# Mutating a minibinder against a ParE-like toxin

The target is a ParE-like toxin domain-containing protein from Nitrospirillum amazonense.

Target sequence: MQSRATKGFWRLYRQLPRNIRKSAKRAYVMWKMDPQYAALHFKRLNTKEPMYSIRVGLHYRALGLFEGDTIYWFWIGTHADYDTLIR

Starting binder: QINERLGEVIAANFAEEYDVSYTAVRVGDNIYIRYIARSKDGEEVSFLIVRTKDGDRLLSFSRRRLR

All structures and binding effects described here are computed, not measured.

## Mutant 1

The starting binder is the first working design. In its first helix, V9 rests against target W75 and L85, and E16 forms a salt bridge with target R11. What do V9M and E16N do together?

They are predicted to impair binding and are dropped. The mutant's placement is too uncertain to read contacts from. Neutral asparagine cannot keep a salt bridge, but the longer methionine may share the blame.

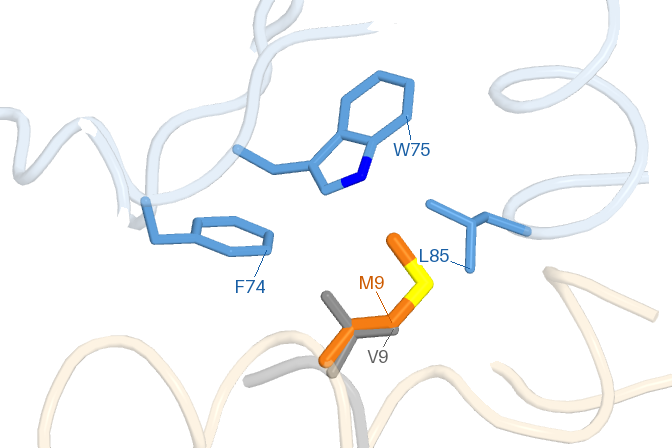
V9M overlaid on the earlier pose near target F74, W75 and L85, with the old side chain gray, the new one orange and target residues blue. The close-ups each come from a single predicted structure, whose polar contacts are dashed; the discussion ignores those that don't recur across predictions.

## Mutant 2

Binder F61, on the fourth strand, lies against target P50, L65, F66, E67 and Y72. Can F61M fill the same role?

Predicted affinity is lower, so F61 stays. No reliable binding arrangement emerges. Methionine is hydrophobic too, but its flexible chain probably covers this broad patch less well than a flat ring.

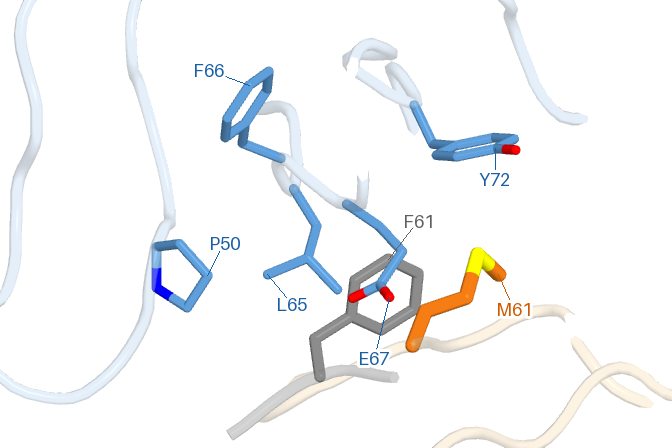
F61M beside target P50, L65, F66, E67 and Y72.

## Mutant 3

Binder loop residues N3 and K53 have no consistent contact with the target. What follows from N3D and K53N?

The pair is computed to be unfavorable and is set aside. The modelled complex is uncertain, and the original contacts offer no explanation. Both mutations make the binder more negative, which may or may not matter.

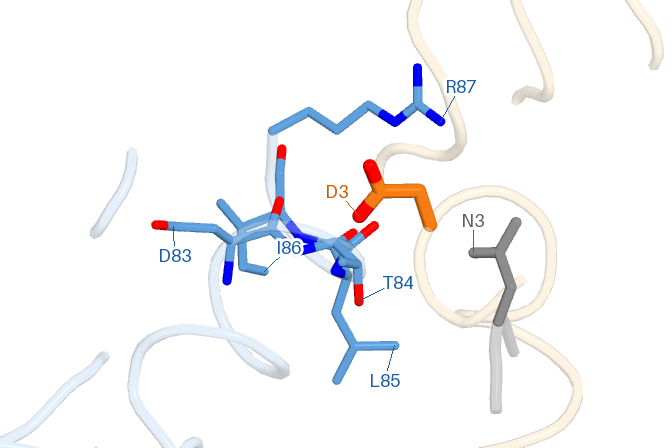
N3D overlaid on the earlier pose near target residues D83 through R87.

## Mutant 4

Binder L58, on the fourth strand, sits against target P50. How does L58K fare?

It is predicted to destabilize the complex, and leucine remains. Lysine's position cannot be trusted, but a charged group is probably costly beside the nonpolar ring of a proline.

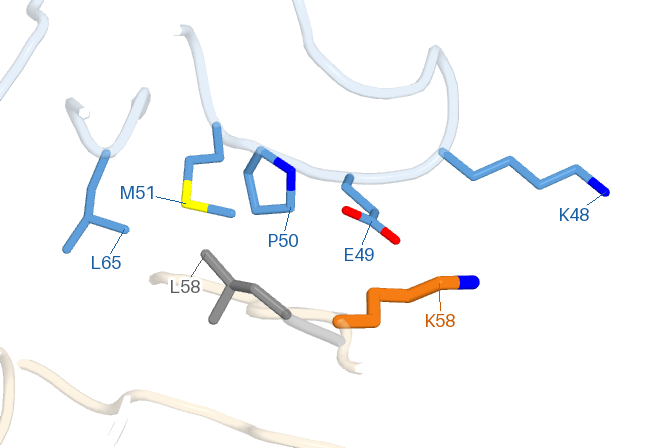
L58K overlaid on the earlier pose near target E49, P50, M51 and L65.

## Mutant 5

The binder's N3 and K53 make no lasting target contacts, while S60, on the fourth strand, grazes target P50. What happens with N3S, K53F and S60D?

The combination is predicted to diminish binding and is discarded. It yields no dependable pose. An exposed aromatic residue or a new charge at the interface edge could be responsible, and this mutant cannot separate the possibilities.

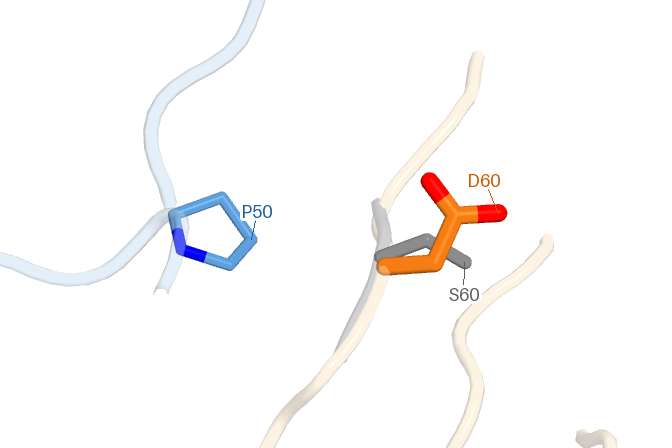
S60D overlaid on the earlier pose near target P50.

## Mutant 6

Binder N13, in the first helix, touches target T6, G8 and F74, hydrogen bonding to T6 and the F74 backbone. Binder N3 has no regular partner, and S60 brushes target P50. What is the effect of N3K, N13H and S60T?

Predicted affinity is lower, and the working design stands. The new contacts are unresolved. Histidine may be too bulky for a site so near the target backbone, though the other mutations could contribute.

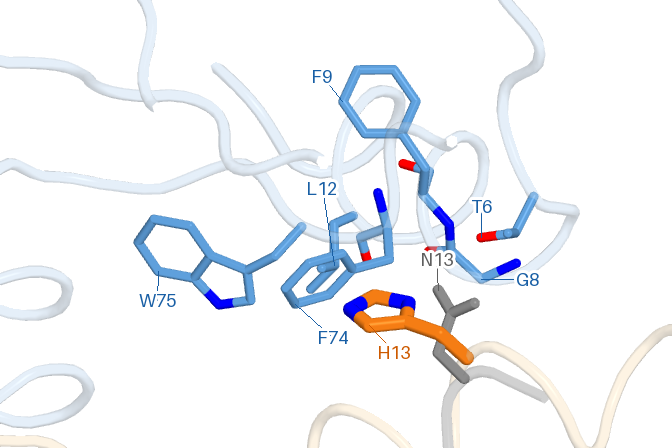
N13H near target T6, G8, F9, F74 and W75.

## Mutant 7

Along the binder's fourth strand, L59 skims target K48 and P50, F61 covers the patch around target L65 and Y72, and S62 just reaches target E67. How do L59M, F61Y and S62N affect the complex?

They are predicted to destabilize it, so none is kept. The model cannot place this mutant with confidence. Tyrosine preserves the ring, but its hydroxyl may fit poorly; its effect is not isolated from those of its neighbors.

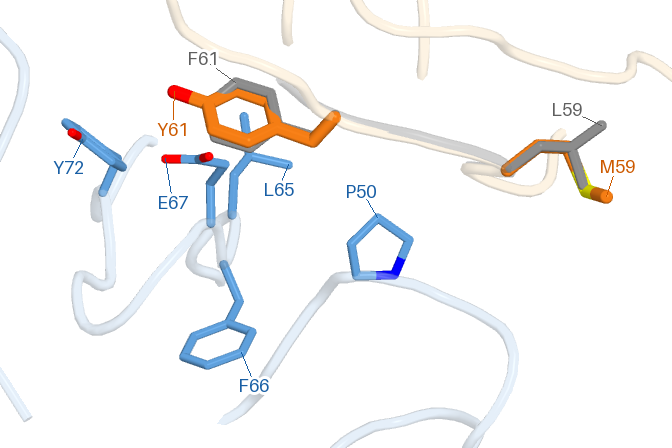
F61Y and L59M overlaid on the earlier pose near target P50, L65, E67 and Y72.

## Mutant 8

On the same binder strand, G55 lightly contacts target R87 and L58 meets target P50. What comes of G55D with L58F?

This mutant is computed to be unfavorable and goes no further. Its docking is uncertain. Phenylalanine could crowd the target surface, or losing glycine could strain the binder's backbone where the strand begins.

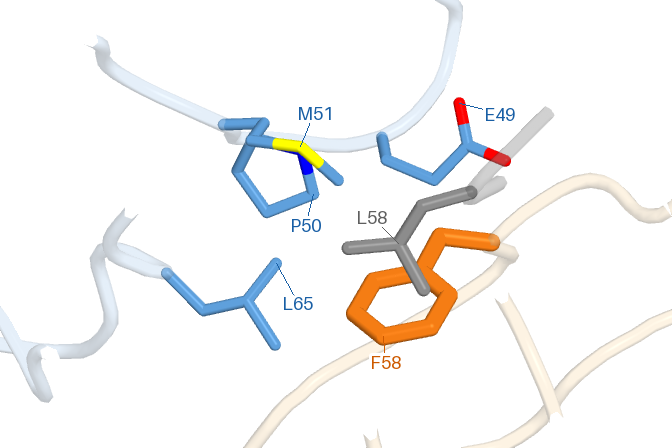
L58F near target E49, P50, M51 and L65.

## Mutant 9

Binder loop residue D54 makes a backbone hydrogen bond with target R87. Binder R63, on the fourth strand, touches target Y72 and lies near the similarly charged target R4. What do D54Q and R63F change?

They are predicted to impair binding and are left behind. Without a trustworthy pose, the cause is unclear. Removing a possible repulsion between arginines is evidently not enough in this combination.

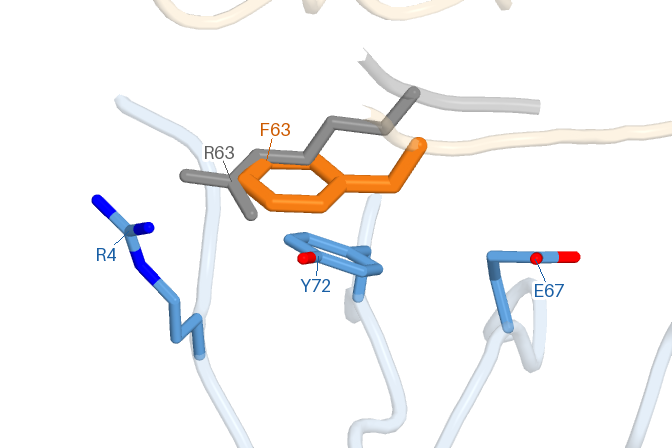
R63F near target R4, E67 and Y72.

## Mutant 10

The binder's terminal Q1 grazes target D81 and T84, while R57, on the fourth strand, lies against target E49 in a salt bridge. How does the binder respond to Q1T and R57H?

Its predicted affinity is lower, so both original residues remain. No convincing arrangement is found. Histidine is shorter than arginine and mostly neutral, making loss of the salt bridge a plausible but unisolated cause.

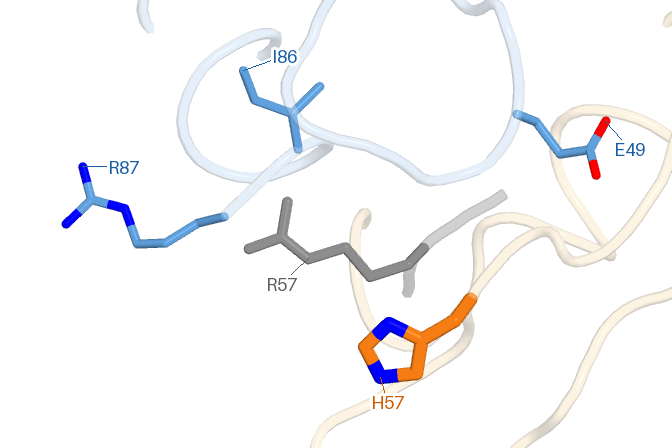
R57H near target E49, I86 and R87.

## Mutant 11

Binder N13 hydrogen bonds to target T6 and the F74 backbone. Binder V45, on the third strand, has no consistent target contact. What results from N13S and V45L?

The pair is predicted to boost binding greatly and becomes the working design. Binder S13 keeps both hydrogen bonds and adds a backbone-to-backbone bond with target G8, while binder L45 reaches target Y72. The binder's V9, F14 and E16 gain contacts with target F74, Y72 and K7, respectively, and binder R63 is no longer close to target R4.

Serine probably lets the helix settle closer while leucine extends the hydrophobic surface, but neither can be credited alone.

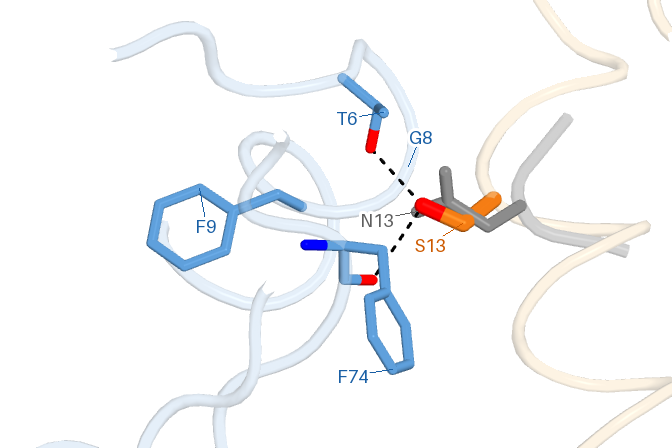
N13S beside target T6, G8, F9 and F74.

## Mutant 12

Binder E43, on the third strand, now forms a salt bridge with target R4 and a hydrogen bond with target Y72. Binder R63 pairs with target E67. What if E43I and R63E are introduced?

Predicted affinity is essentially unchanged, and the working design is retained. Binder I43 loses steady contact, while E63 hydrogen bonds to target Y72 but sits near the negative E67. The replacement hydrogen bond may offset some of the loss, though the contacts do not explain why two salt bridges seem so dispensable.

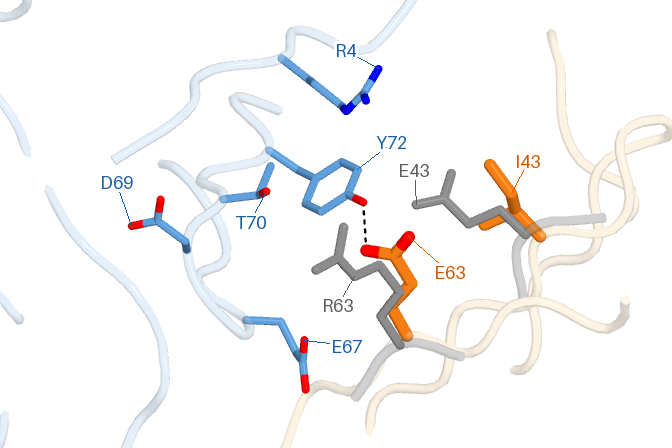
R63E and E43I near target R4, E67 and Y72.

## Mutant 13

Binder N3 lies in the opening loop without a regular target partner. What does N3P do?

It is computed to be about neutral and is not adopted. Proline comes to rest against target T84, but this peripheral contact apparently adds little.

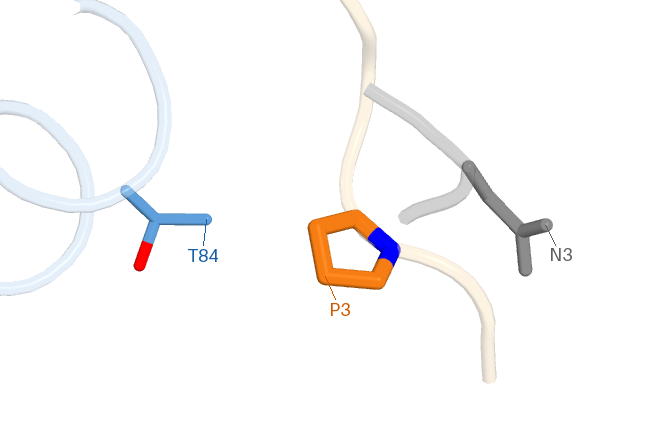
N3P beside target T84.

## Mutant 14

Binder loop residue R5 brushes target L85, and V50, on the third strand, has no lasting target contact. Binder E17, in the first helix, touches target K7 and hydrogen bonds to its backbone. What is the result of R5S, E17D and V50L?

They are predicted to improve binding, and all three enter the working design. Binder D17 keeps the K7 interactions and also touches target T6; S5 and L50 contact the target no more than their predecessors did. Binder I2 gains a backbone hydrogen bond with target D81 and contact with target T84, while binder R63 loses its salt bridge.

A better-seated N-terminus or the shorter acid might explain the gain, but their shares are unknown.

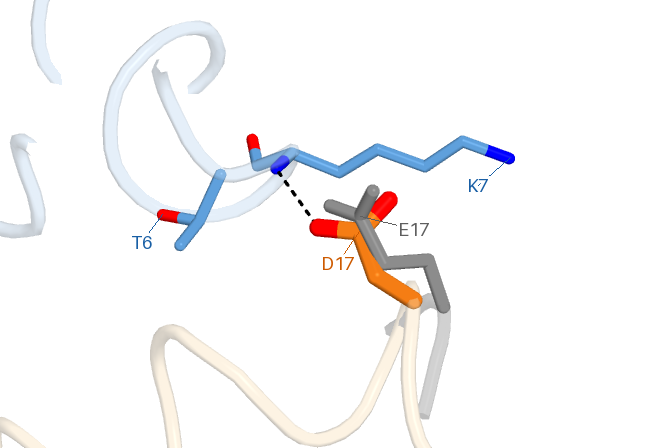
E17D beside target T6 and K7.

## Mutant 15

Binder F61 currently contacts target L65, F66, E67 and Y72. How does F61L compare?

It is predicted to diminish binding, so phenylalanine stays. Leucine picks up target P50 but loses Y72, and a regained salt bridge between binder R57 and target E49 does not compensate. Together with F61M, this suggests that the site needs an aromatic ring's breadth as well as its hydrophobicity.

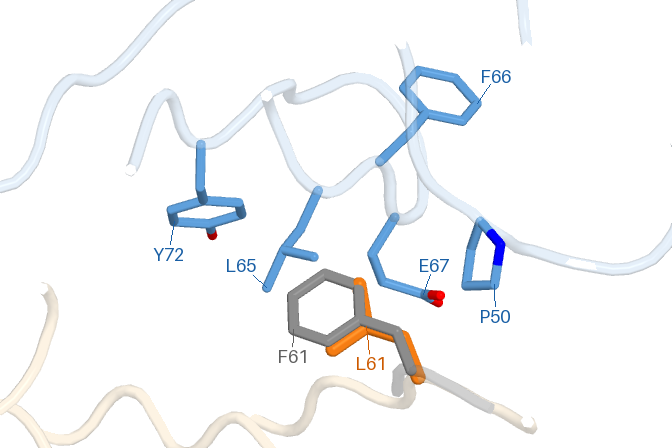
F61L beside target P50, L65, F66, E67 and Y72.

## Mutant 16

Binder S60 has no consistent target contact in the working design. What does S60D do on its own?

It is predicted to destabilize the complex severely and is rejected. No reliable pose remains, so any explanation is tentative. Aspartate may repel nearby target E49, and it is also poorly suited to a strand. The same mutation may have contributed to the result for mutant 5.

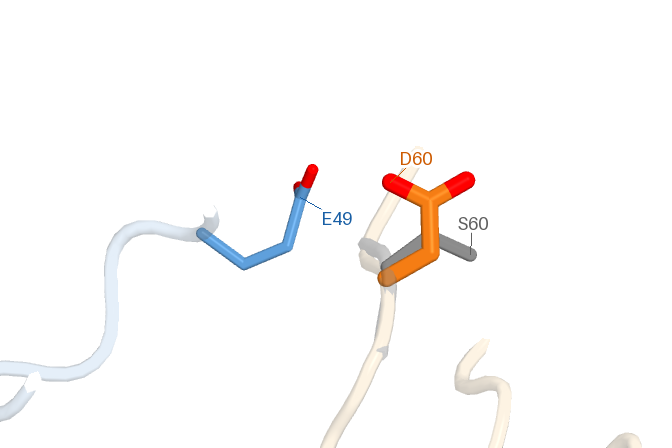
S60D overlaid on the earlier pose near target E49.

## Mutant 17

Binder L58 now only skims target E49, M51 and L65. What is the effect of L58V?

Predicted affinity is higher, and this mutant becomes the working design. Valine nestles against target P50 and L65. Binder R57 recovers its salt bridge with target E49 and binder E16 gains target G8, although binder F14 loses target L65.

Compact, strand-favoring valine probably lets the sheet sit more snugly. That fits the unfavorable predictions for the larger lysine and, alongside G55D, phenylalanine.

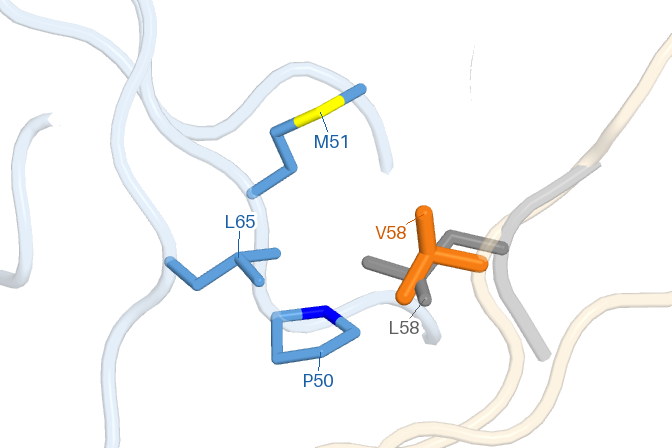
L58V beside target P50, M51 and L65.

## Mutant 18

Binder F14, in the first helix, lies against target T6 and Y72. In the binder's loops, Q1 grazes target D81, and Y18 grazes target R4 and Y72. What do Q1E, F14Q and Y18R produce?

They are predicted to impair binding sharply and are not carried forward. The complex cannot be modelled confidently. Glutamine removes a hydrophobic ring, while binder E1 and R18 could face like charges at target D81 and R4. Any of these might contribute.

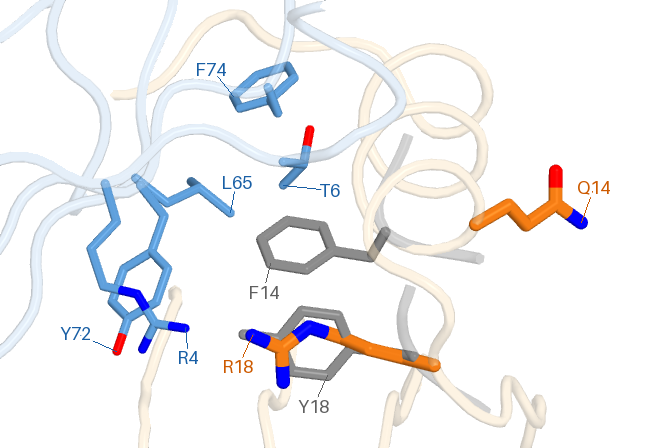
F14Q and Y18R overlaid on the earlier pose near target R4, T6 and Y72.

## What the predictions favor

The best design is mutant 17, which carries R5S, N13S, E17D, V45L, V50L and L58V. Its predicted affinity is much higher than the starting binder's, and its interface is modelled with confidence.

Final binder: QINESLGEVIAASFAEDYDVSYTAVRVGDNIYIRYIARSKDGEELSFLILRTKDGDRVLSFSRRRLR

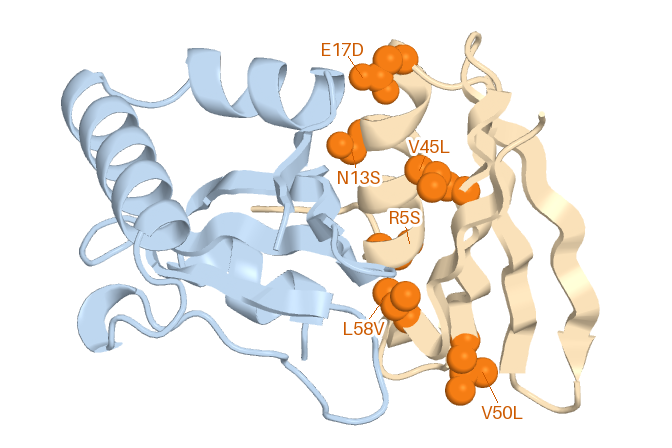
The final complex, with the target pale blue, the binder pale orange and side chains that differ from the start shown as orange spheres.

The predictions favor a binder that covers the target's hydrophobic surface with both a helix and a sheet. Binder I2, L6, V9, I10 and F14 supply nonpolar side chains against target M51, L65, Y72, F74, W75 and L85. On the sheet, the clearest preferences, each supported by single mutations, are phenylalanine at binder position 61 and a compact valine at 58, both against target P50 and L65.

With less certainty, because they arrive alongside other mutations, the predictions favor a small hydrogen-bonding serine at binder position 13, aspartate at 17 beside target K7, and leucine at 45 against target Y72. Binder E16 and R57 provide complementary charges for target R11 and E49, whereas binder positions 43 and 63 appear more tolerant.

The changes to avoid are methionine or leucine at binder position 61, lysine at 58 and especially aspartate at 60. Bulky residues at binder positions 13 and 58 and a polar one at 14 also look risky, though that evidence comes only from combined mutations.